Designing a minibinder for the BrnA antitoxin

The site on the BrnA antitoxin from Celeribacter poses a mixed chemical problem. Its helices and loops set greasy methionines, leucines and aromatic rings among acidic and basic side chains. A binder has to cover the nonpolar patches without stranding the charges beside them.

Target sequence: MRRLTKTQRLAQERLQRHAEALGRLDTFDWDVAQIVPEAWATLEQDLDVTEKKMKVTLRLDESVAKFFRAQGPGYQARINHVLGTYAQMKIAEVAVTERKVEALVRARKAGLSEEEQMAAWREAE

The starting design is a helical minibinder of 94 residues: MLEEMTEEEVEELVKELKEATEAIMRFYLRNPNPESEAALEELERLREKVMSVVLKVLMKAAQSRVSPKKLVILMRGILAALRMDKVMKKVVKL

This is the structural model for those sequences.
Amino acid sequence: MRRLTKTQRLAQERLQRHAEALGRLDTFDWDVAQIVPEAWATLEQDLDVTEKKMKVTLRLDESVAKFFRAQGPGYQARINHVLGTYAQMKIAEVAVTERKVEALVRARKAGLSEEEQMAAWREAE
Amino acid sequence: MLEEMTEEEVEELVKELKEATEAIMRFYLRNPNPESEAALEELERLREKVMSVVLKVLMKAAQSRVSPKKLVILMRGILAALRMDKVMKKVVKL
Repeated sequence: MRRLTKTQRLAQERLQRHAEALGRLDTFDWDVAQIVPEAWATLEQDLDVTEKKMKVTLRLDESVAKFFRAQGPGYQARINHVLGTYAQMKIAEVAVTERKVEALVRARKAGLSEEEQMAAWREAE
Repeated sequence: MLEEMTEEEVEELVKELKEATEAIMRFYLRNPNPESEAALEELERLREKVMSVVLKVLMKAAQSRVSPKKLVILMRGILAALRMDKVMKKVVKL
């Protein structure tokens, strides 16, 4: 086990707490239509138009807010990019899960073996 | 000074995440409605294993320089692992 500084131990504890909270707060099904904003379905049609911004008031942990503000000017745009990256990763992962669930359910209804069901899950993307 | 995480390290961590999630999947395929004490104990053990692997991945990422592309790969694996229990609960009811 590597020895960590006090600062490193605290940061890793906080990371663990955030990761656990993300798992508990995940309420999405695998249905992509439930999580994709309607506006994103039409963005391809408006490629030359920058997406409009909506003002949202958030309560952030003080340490999180200070972290982003300390990075200097443009910190709000950096926050938006972090959130957008997470949202897009989530959509992509849910979309893959949707296809994998379809394959698994089909294999189960066909009465295939457990190993064939697992293979159907692994091979779907 | 932190070392860069290699492609091989990413692949091994993703494999561990996948193995832990597949163990939960197999449990639910065999036990669609777990009620016995033995079944519930096994499910809890599998949940703990998933969290242990997730924490291992987070700890290794925190101790390494991780490119944005590799970070996305690891984070997607973590997100999938954390929600597998909920996914399978719904799948077995279909």

All structures and binding effects here come from computation, not from experiment. Each trial makes one or more swaps in the binder and is compared with the baseline, the best design up to that point.

1. Does M59→F show enhanced predicted affinity over the baseline? Result: no, comparable. In the binder's second helix, M59 rests against target Q12. The phenylalanine keeps that contact and also reaches target L15, but the added coverage brings no clear benefit, and the starting design remains the baseline.

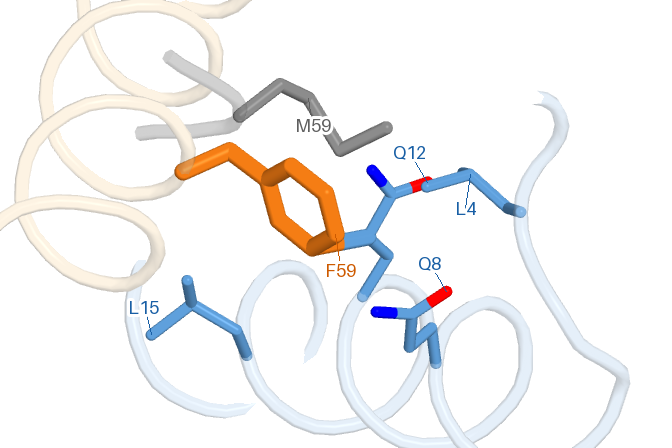
M59→F beside target L4, Q8, Q12 and L15, with the old side chain gray, the new one orange and target residues blue. Here and below, any dashes link polar atoms that lie close in one sampled model; the discussion ignores those that don't recur across predictions.

2. What do V72→Y and M75→D do to the modelled strength of the complex? Result: they weaken it. Both original residues, in the third helix, lean on target M89. Y72 finds no lasting contact, D75 puts a charge against the methionine, and binder R76 loses touch with it too. Disturbing this nonpolar patch is the likely cost, though either swap could be responsible.

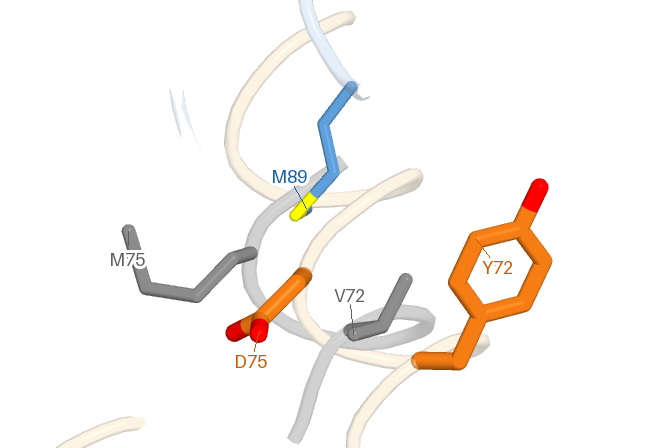
V72→Y and M75→D around target M89.

3. How would you describe the predicted impact of M75→F on binding? Result: negligible, most likely. The ring keeps the methionine's contact with target M89 and extends to target Y86. The position appears to accept either hydrophobic side chain, and the baseline stands.

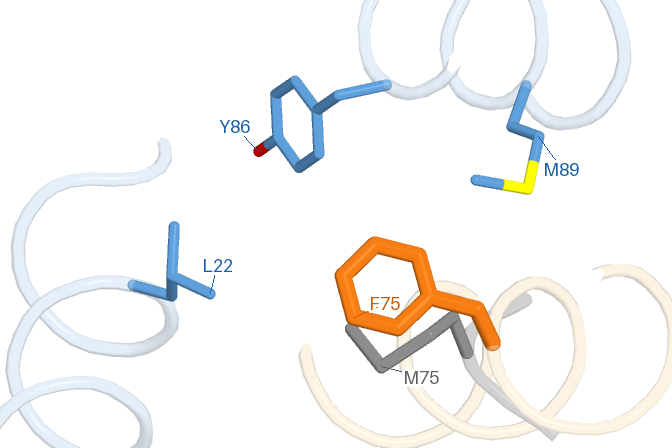
M75→F with target L22, Y86 and M89.

4. What's the verdict on M75→F together with R76→K? Result: neutral, with predicted binding about the same. F75 again meets target Y86 and M89. K76 stays against M89 but lacks the arginine's salt bridge to target E93, which suggests that this charge pair contributes little. Neither swap is kept.

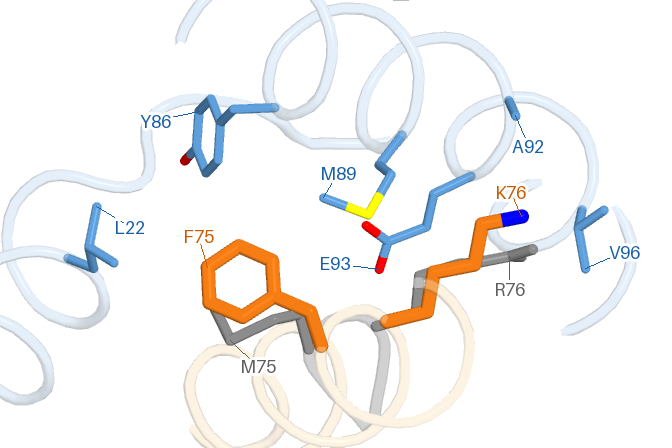
M75→F and R76→K near target L22, Y86, M89, A92, E93 and V96.

5. What is the computed binding consequence of L55→V? Result: essentially unaltered binding. The shorter side chain in the second helix still touches target Q16. Elsewhere, binder K86 loses its hydrogen bond to the backbone of target D26, and binder K90 its salt bridge to target D29, without evident cost. The leucine stays.

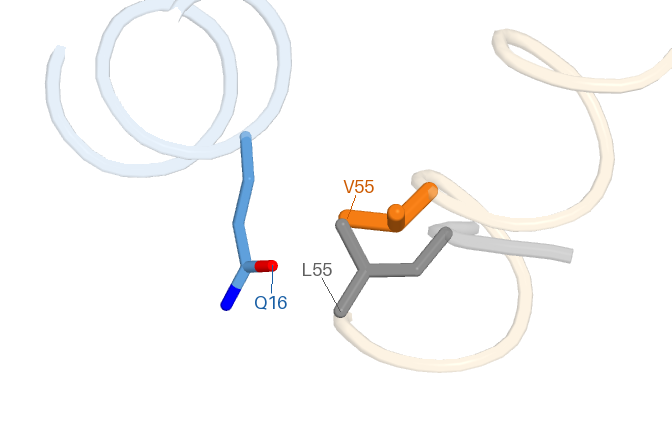
L55→V next to target Q16.

6. Up, down or flat: predicted binding after M59→F and R76→P? Result: up. F59 touches target Q12, as the methionine did. P76 gives up the arginine's contact with target M89 and its salt bridge to E93, resting against that glutamate instead. Binder L79 and R83 now reach E93 too, and R83 gains a hydrogen bond to the backbone of target D29.

Since M59→F alone changed little, the proline probably drives the gain, perhaps with help from F59. Proline often disrupts helices, but here it may let the third helix sit closer to the target. Both swaps enter the baseline.

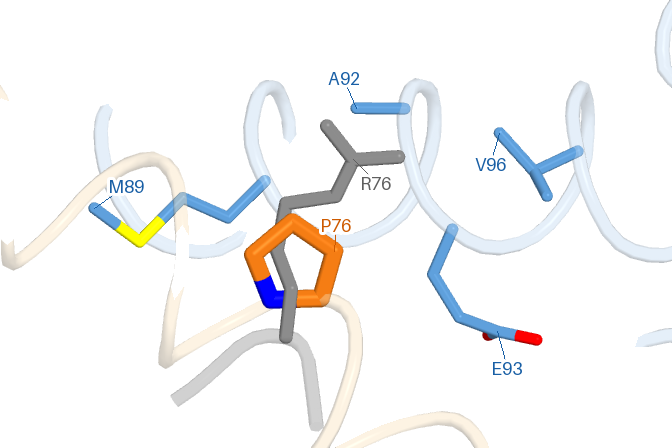
R76→P with target M89, A92, E93 and V96.

7. Does the variant with E22→V and V92→W show enhanced predicted affinity? Result: no, diminished. In the first helix, E22 lies against target M118 and R122 and forms a salt bridge with the arginine. Valine keeps only a nonpolar contact with R122. Near the binder's C-terminus, W92 presses on target R108, which V92 only grazed, while binder L29 loses R108 and binder V91 loses target L104. The missing charge pair or the bulky ring could explain the decline, and both swaps are dropped.

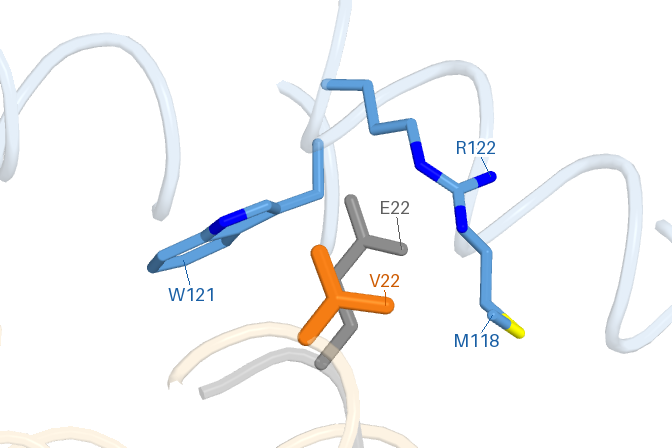
E22→V beside target M118, W121 and R122.

8. What does L79→Y do to the modelled strength of the complex? Result: it weakens it. Both side chains touch target Y86, M89, K90 and E93 from the third helix. With tyrosine, however, binder R83 loses its hydrogen bond to the backbone of target D29, and binder L29 leaves target R108. The larger ring may nudge the binder out of position, so leucine remains.

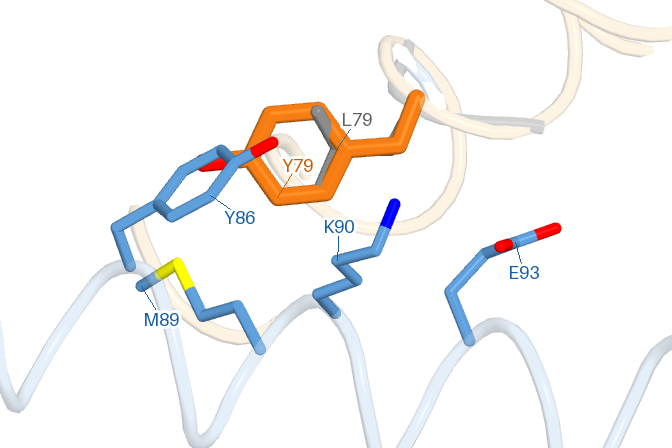
L79→Y among target Y86, M89, K90 and E93.

9. How would you describe the predicted impact of L40→R with M75→F? Result: positive, most likely. Position 40, in the second helix, has no persistent target contact as either residue, and F75 touches target M89 just as the methionine did. Binder F59 gains target L15, while binder R83 loses its close packing with target E93. These shifts do not readily explain the improvement. M75→F was neutral on the earlier baseline, but neither swap is tested alone on this one. Both are carried forward.

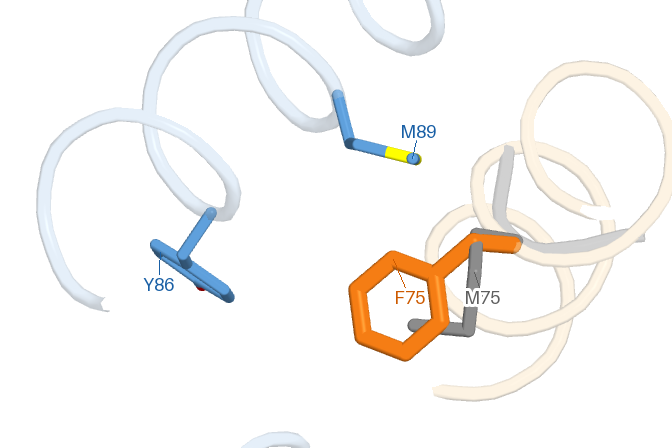
M75→F with target Y86 and M89.

10. What's the verdict on V91→A? Result: neutral, with little change in predicted binding. At the end of the third helix, V91 nestles against target W30, V101 and L104, whereas alanine only brushes W30, V101 and V105. Neighbours may compensate: the backbone of binder V92 hydrogen-bonds to target R108, and binder L94 meets target V105. The baseline keeps valine.

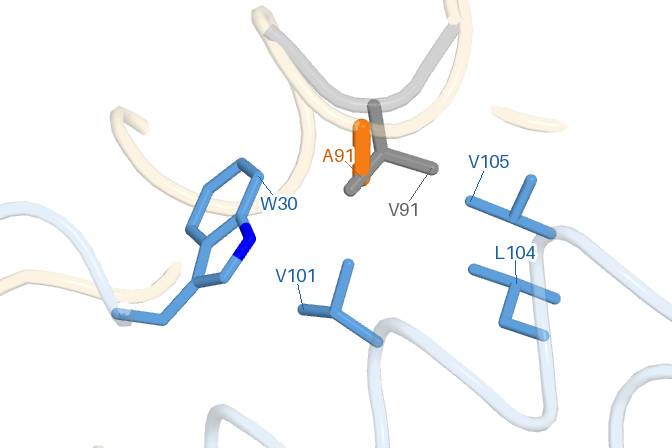
V91→A near target W30, V101, L104 and V105.

11. What is the computed binding consequence of F59→M and L94→I? Result: essentially unaltered binding. The restored methionine covers target Q12 and L15, as the ring did. At the binder's tail, isoleucine retains the leucine's contact with target W30 and adds V105. Both positions seem tolerant of these hydrophobic exchanges, and neither swap is adopted.

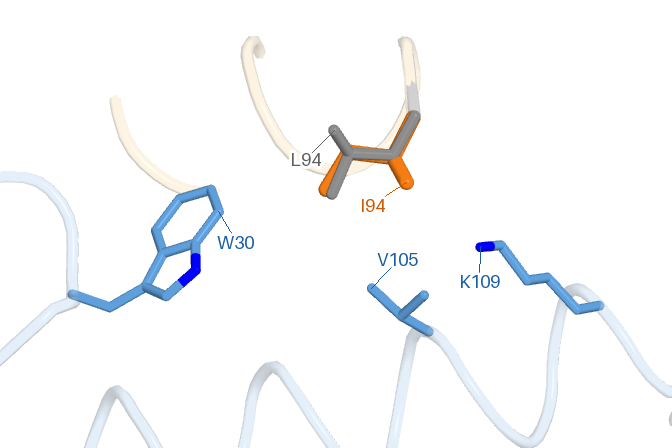
L94→I with target W30, V105 and K109.

12. Up, down or flat: predicted binding after M84→F? Result: up. This third-helix position faces target W121 before and after the swap. A rigid aromatic ring plausibly fits the tryptophan better than a flexible methionine does. Binder M88 now also reaches W121, and binder R83 settles against target F28. With no other swap involved, the credit goes to F84, which joins the baseline.

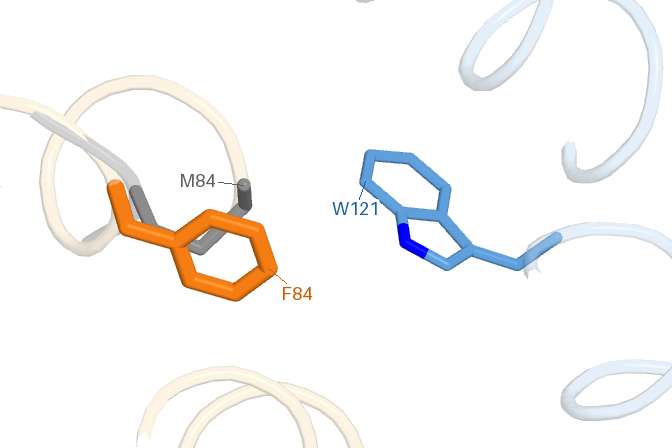
M84→F against target W121.

13. Does the variant with L82→F and K86→E show enhanced predicted affinity? Result: no, greatly diminished. In the third helix, F82 extends the leucine's contact with target A19 to L22 and G23. K86 had donated hydrogen bonds to the backbone of target G23, R24 and D26, which glutamate cannot do, and E86 finds no stable partner. Binder L58 also loses target L15. The charge reversal is a plausible cause, though crowding by F82 may contribute. Both swaps are discarded.

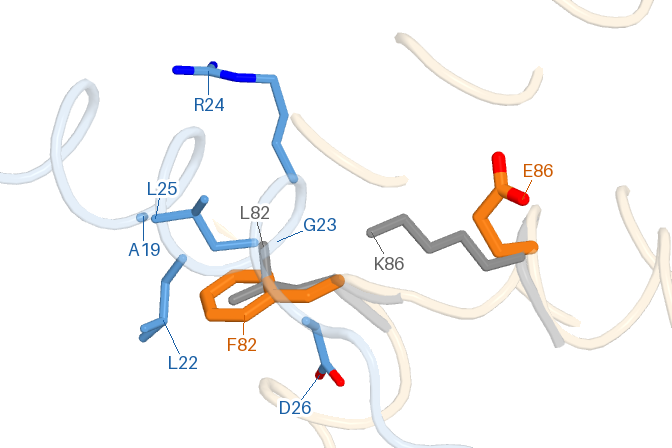
L82→F and K86→E beside target A19, L22, G23, R24, L25 and D26.

14. What do L71→V and R83→D do to the modelled strength of the complex? Result: they weaken it sharply. V71 preserves the leucine's contact with target M89. R83 had formed salt bridges with target D26 and E93 and hydrogen bonds to the backbone of F28 and D29. Aspartate pairs with target K90 and touches W30, but puts negative charge near both acids. Binder M88 also loses target W121, and binder V91 loses W30. Repulsion and the broken polar network look like the main costs, although the swaps are not separated. The baseline holds.

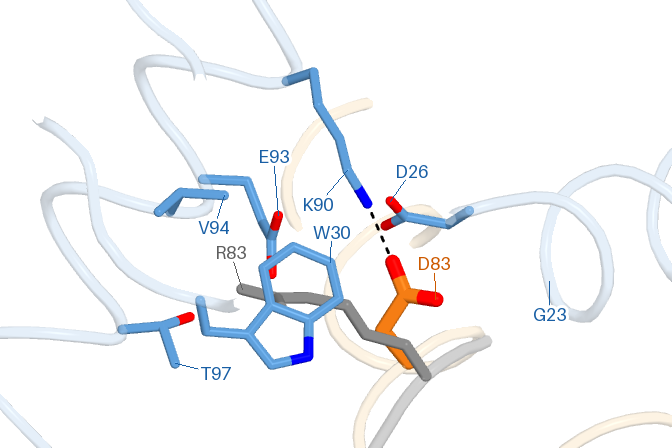
R83→D with target G23, D26, W30, K90, E93, V94 and T97.

15. How would you describe the predicted impact of L29→R with M51→L? Result: negative, most likely. In the first helix, L29 lies against target R108 and M118. Arginine instead touches target E114 and hydrogen-bonds to Q117, while binder R26 loses its salt bridges to target E114 and E115 and its contact with M118. In the second helix, L51 meets target E20 as before. The new arginine may be displacing a well-placed neighbour, and neither swap is retained.

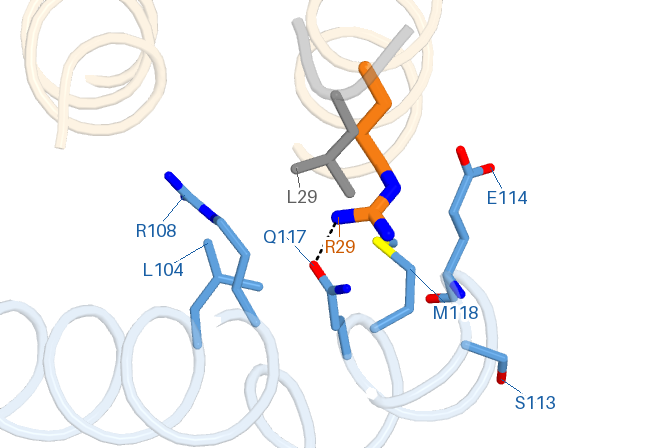
L29→R near target L104, R108, S113, E114, Q117 and M118.

16. What's the verdict on F59→Q and F75→L? Result: unfavourable, with weaker predicted binding. Q59 hydrogen-bonds to target Q12 but no longer covers L15, while L75 still touches target M89. The hydrogen bond may be a poor trade for nonpolar coverage, or the smaller leucine may fit less well. Both phenylalanines stay.

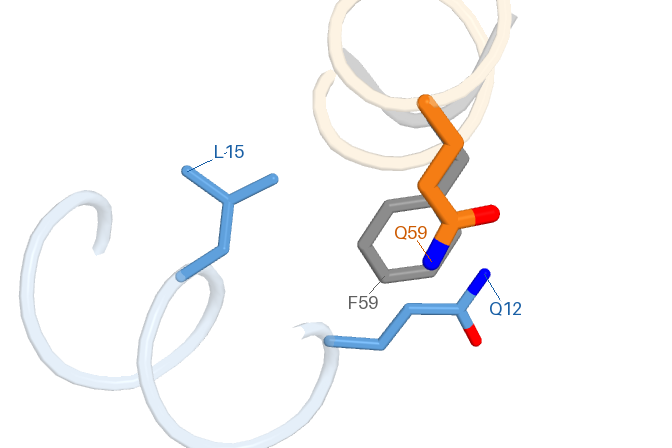
F59→Q beside target Q12 and L15.

17. What is the computed binding consequence of P76→K and L82→N? Result: much reduced binding. P76 sits against target M89 and E93, whereas lysine touches A92 instead. N82 replaces a nonpolar contact with target A19 by a hydrogen bond to its backbone. Binder F75 gains target Y86, but F59 loses target L15 and R83 loses target F28. Removing the proline may undo the fit seen in trial 6, and asparagine may add a cost of its own. Neither is kept.

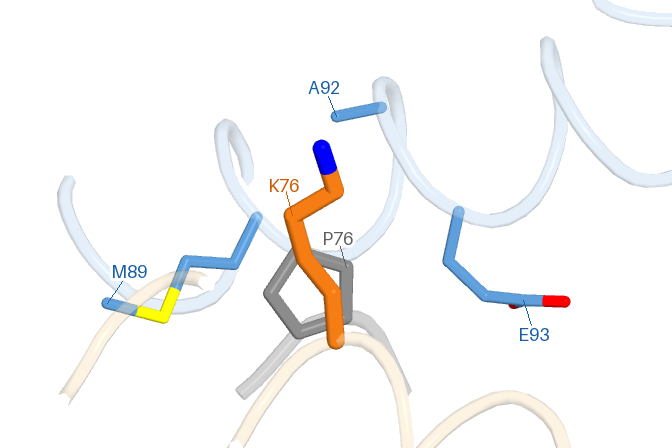
P76→K with target M89, A92 and E93.

18. Up, down or flat: predicted binding after R83→A and L94→I? Result: down. Alanine only skims target D26, F28 and K90, giving up the arginine's salt bridges and backbone hydrogen bonds. I94 meets target W30 and V105 more firmly than leucine did. Since L94→I was part of a neutral pair in trial 11, losing R83 is the likelier cause. The baseline is unchanged.

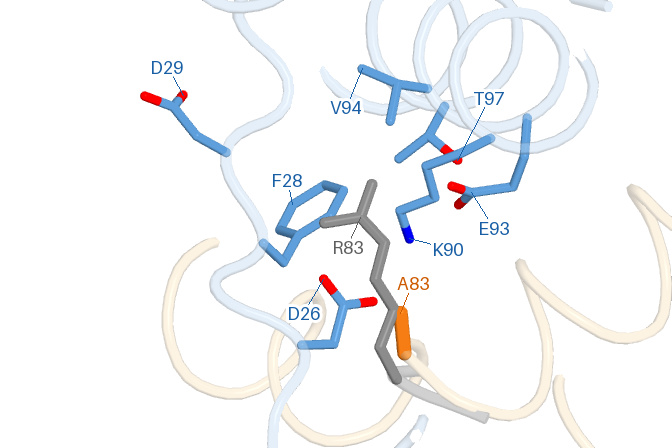
R83→A among target D26, F28, D29, K90, E93, V94 and T97.

The best design overall comes from trial 12 and carries L40→R, M59→F, M75→F, R76→P and M84→F. It is predicted to bind far better than the starting design, with a confidently modelled interface.

Final sequence: MLEEMTEEEVEELVKELKEATEAIMRFYLRNPNPESEAAREELERLREKVMSVVLKVLFKAAQSRVSPKKLVILFPGILAALRFDKVMKKVVKL

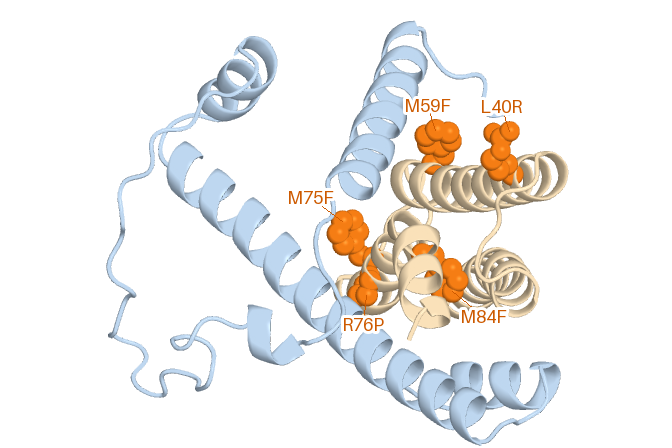
The final complex, with the target pale blue, the binder pale orange and side chains that differ from the start as orange spheres.

So what does this target want? The predictions favor a third helix that combines snug nonpolar packing with well-placed positive charge. That means phenylalanine at binder position 84 against target W121, proline at 76 beside target M89 and E93, and leucine over tyrosine at 79. Binder R83 and K86 supply hydrogen bonds to the backbone around target D26, and R83 also pairs with target D26 and E93.

With less certainty, because the swaps came in pairs, the predictions favor hydrophobic residues at binder positions 59, 75 and 82, facing target L15, M89 and A19 respectively. In the first helix, they favor keeping E22 opposite target R122, and L29 against target M118 with R26 free to reach target E114 and E115. Binder positions 55, 91 and 94 look more forgiving.

The changes to avoid are acidic residues at binder positions 83 and 86, both found in variants with much weaker predicted binding, and polar replacements on the nonpolar patches. A new hydrogen bond or a larger side chain is not enough by itself, especially if neighbouring contacts are lost in the exchange.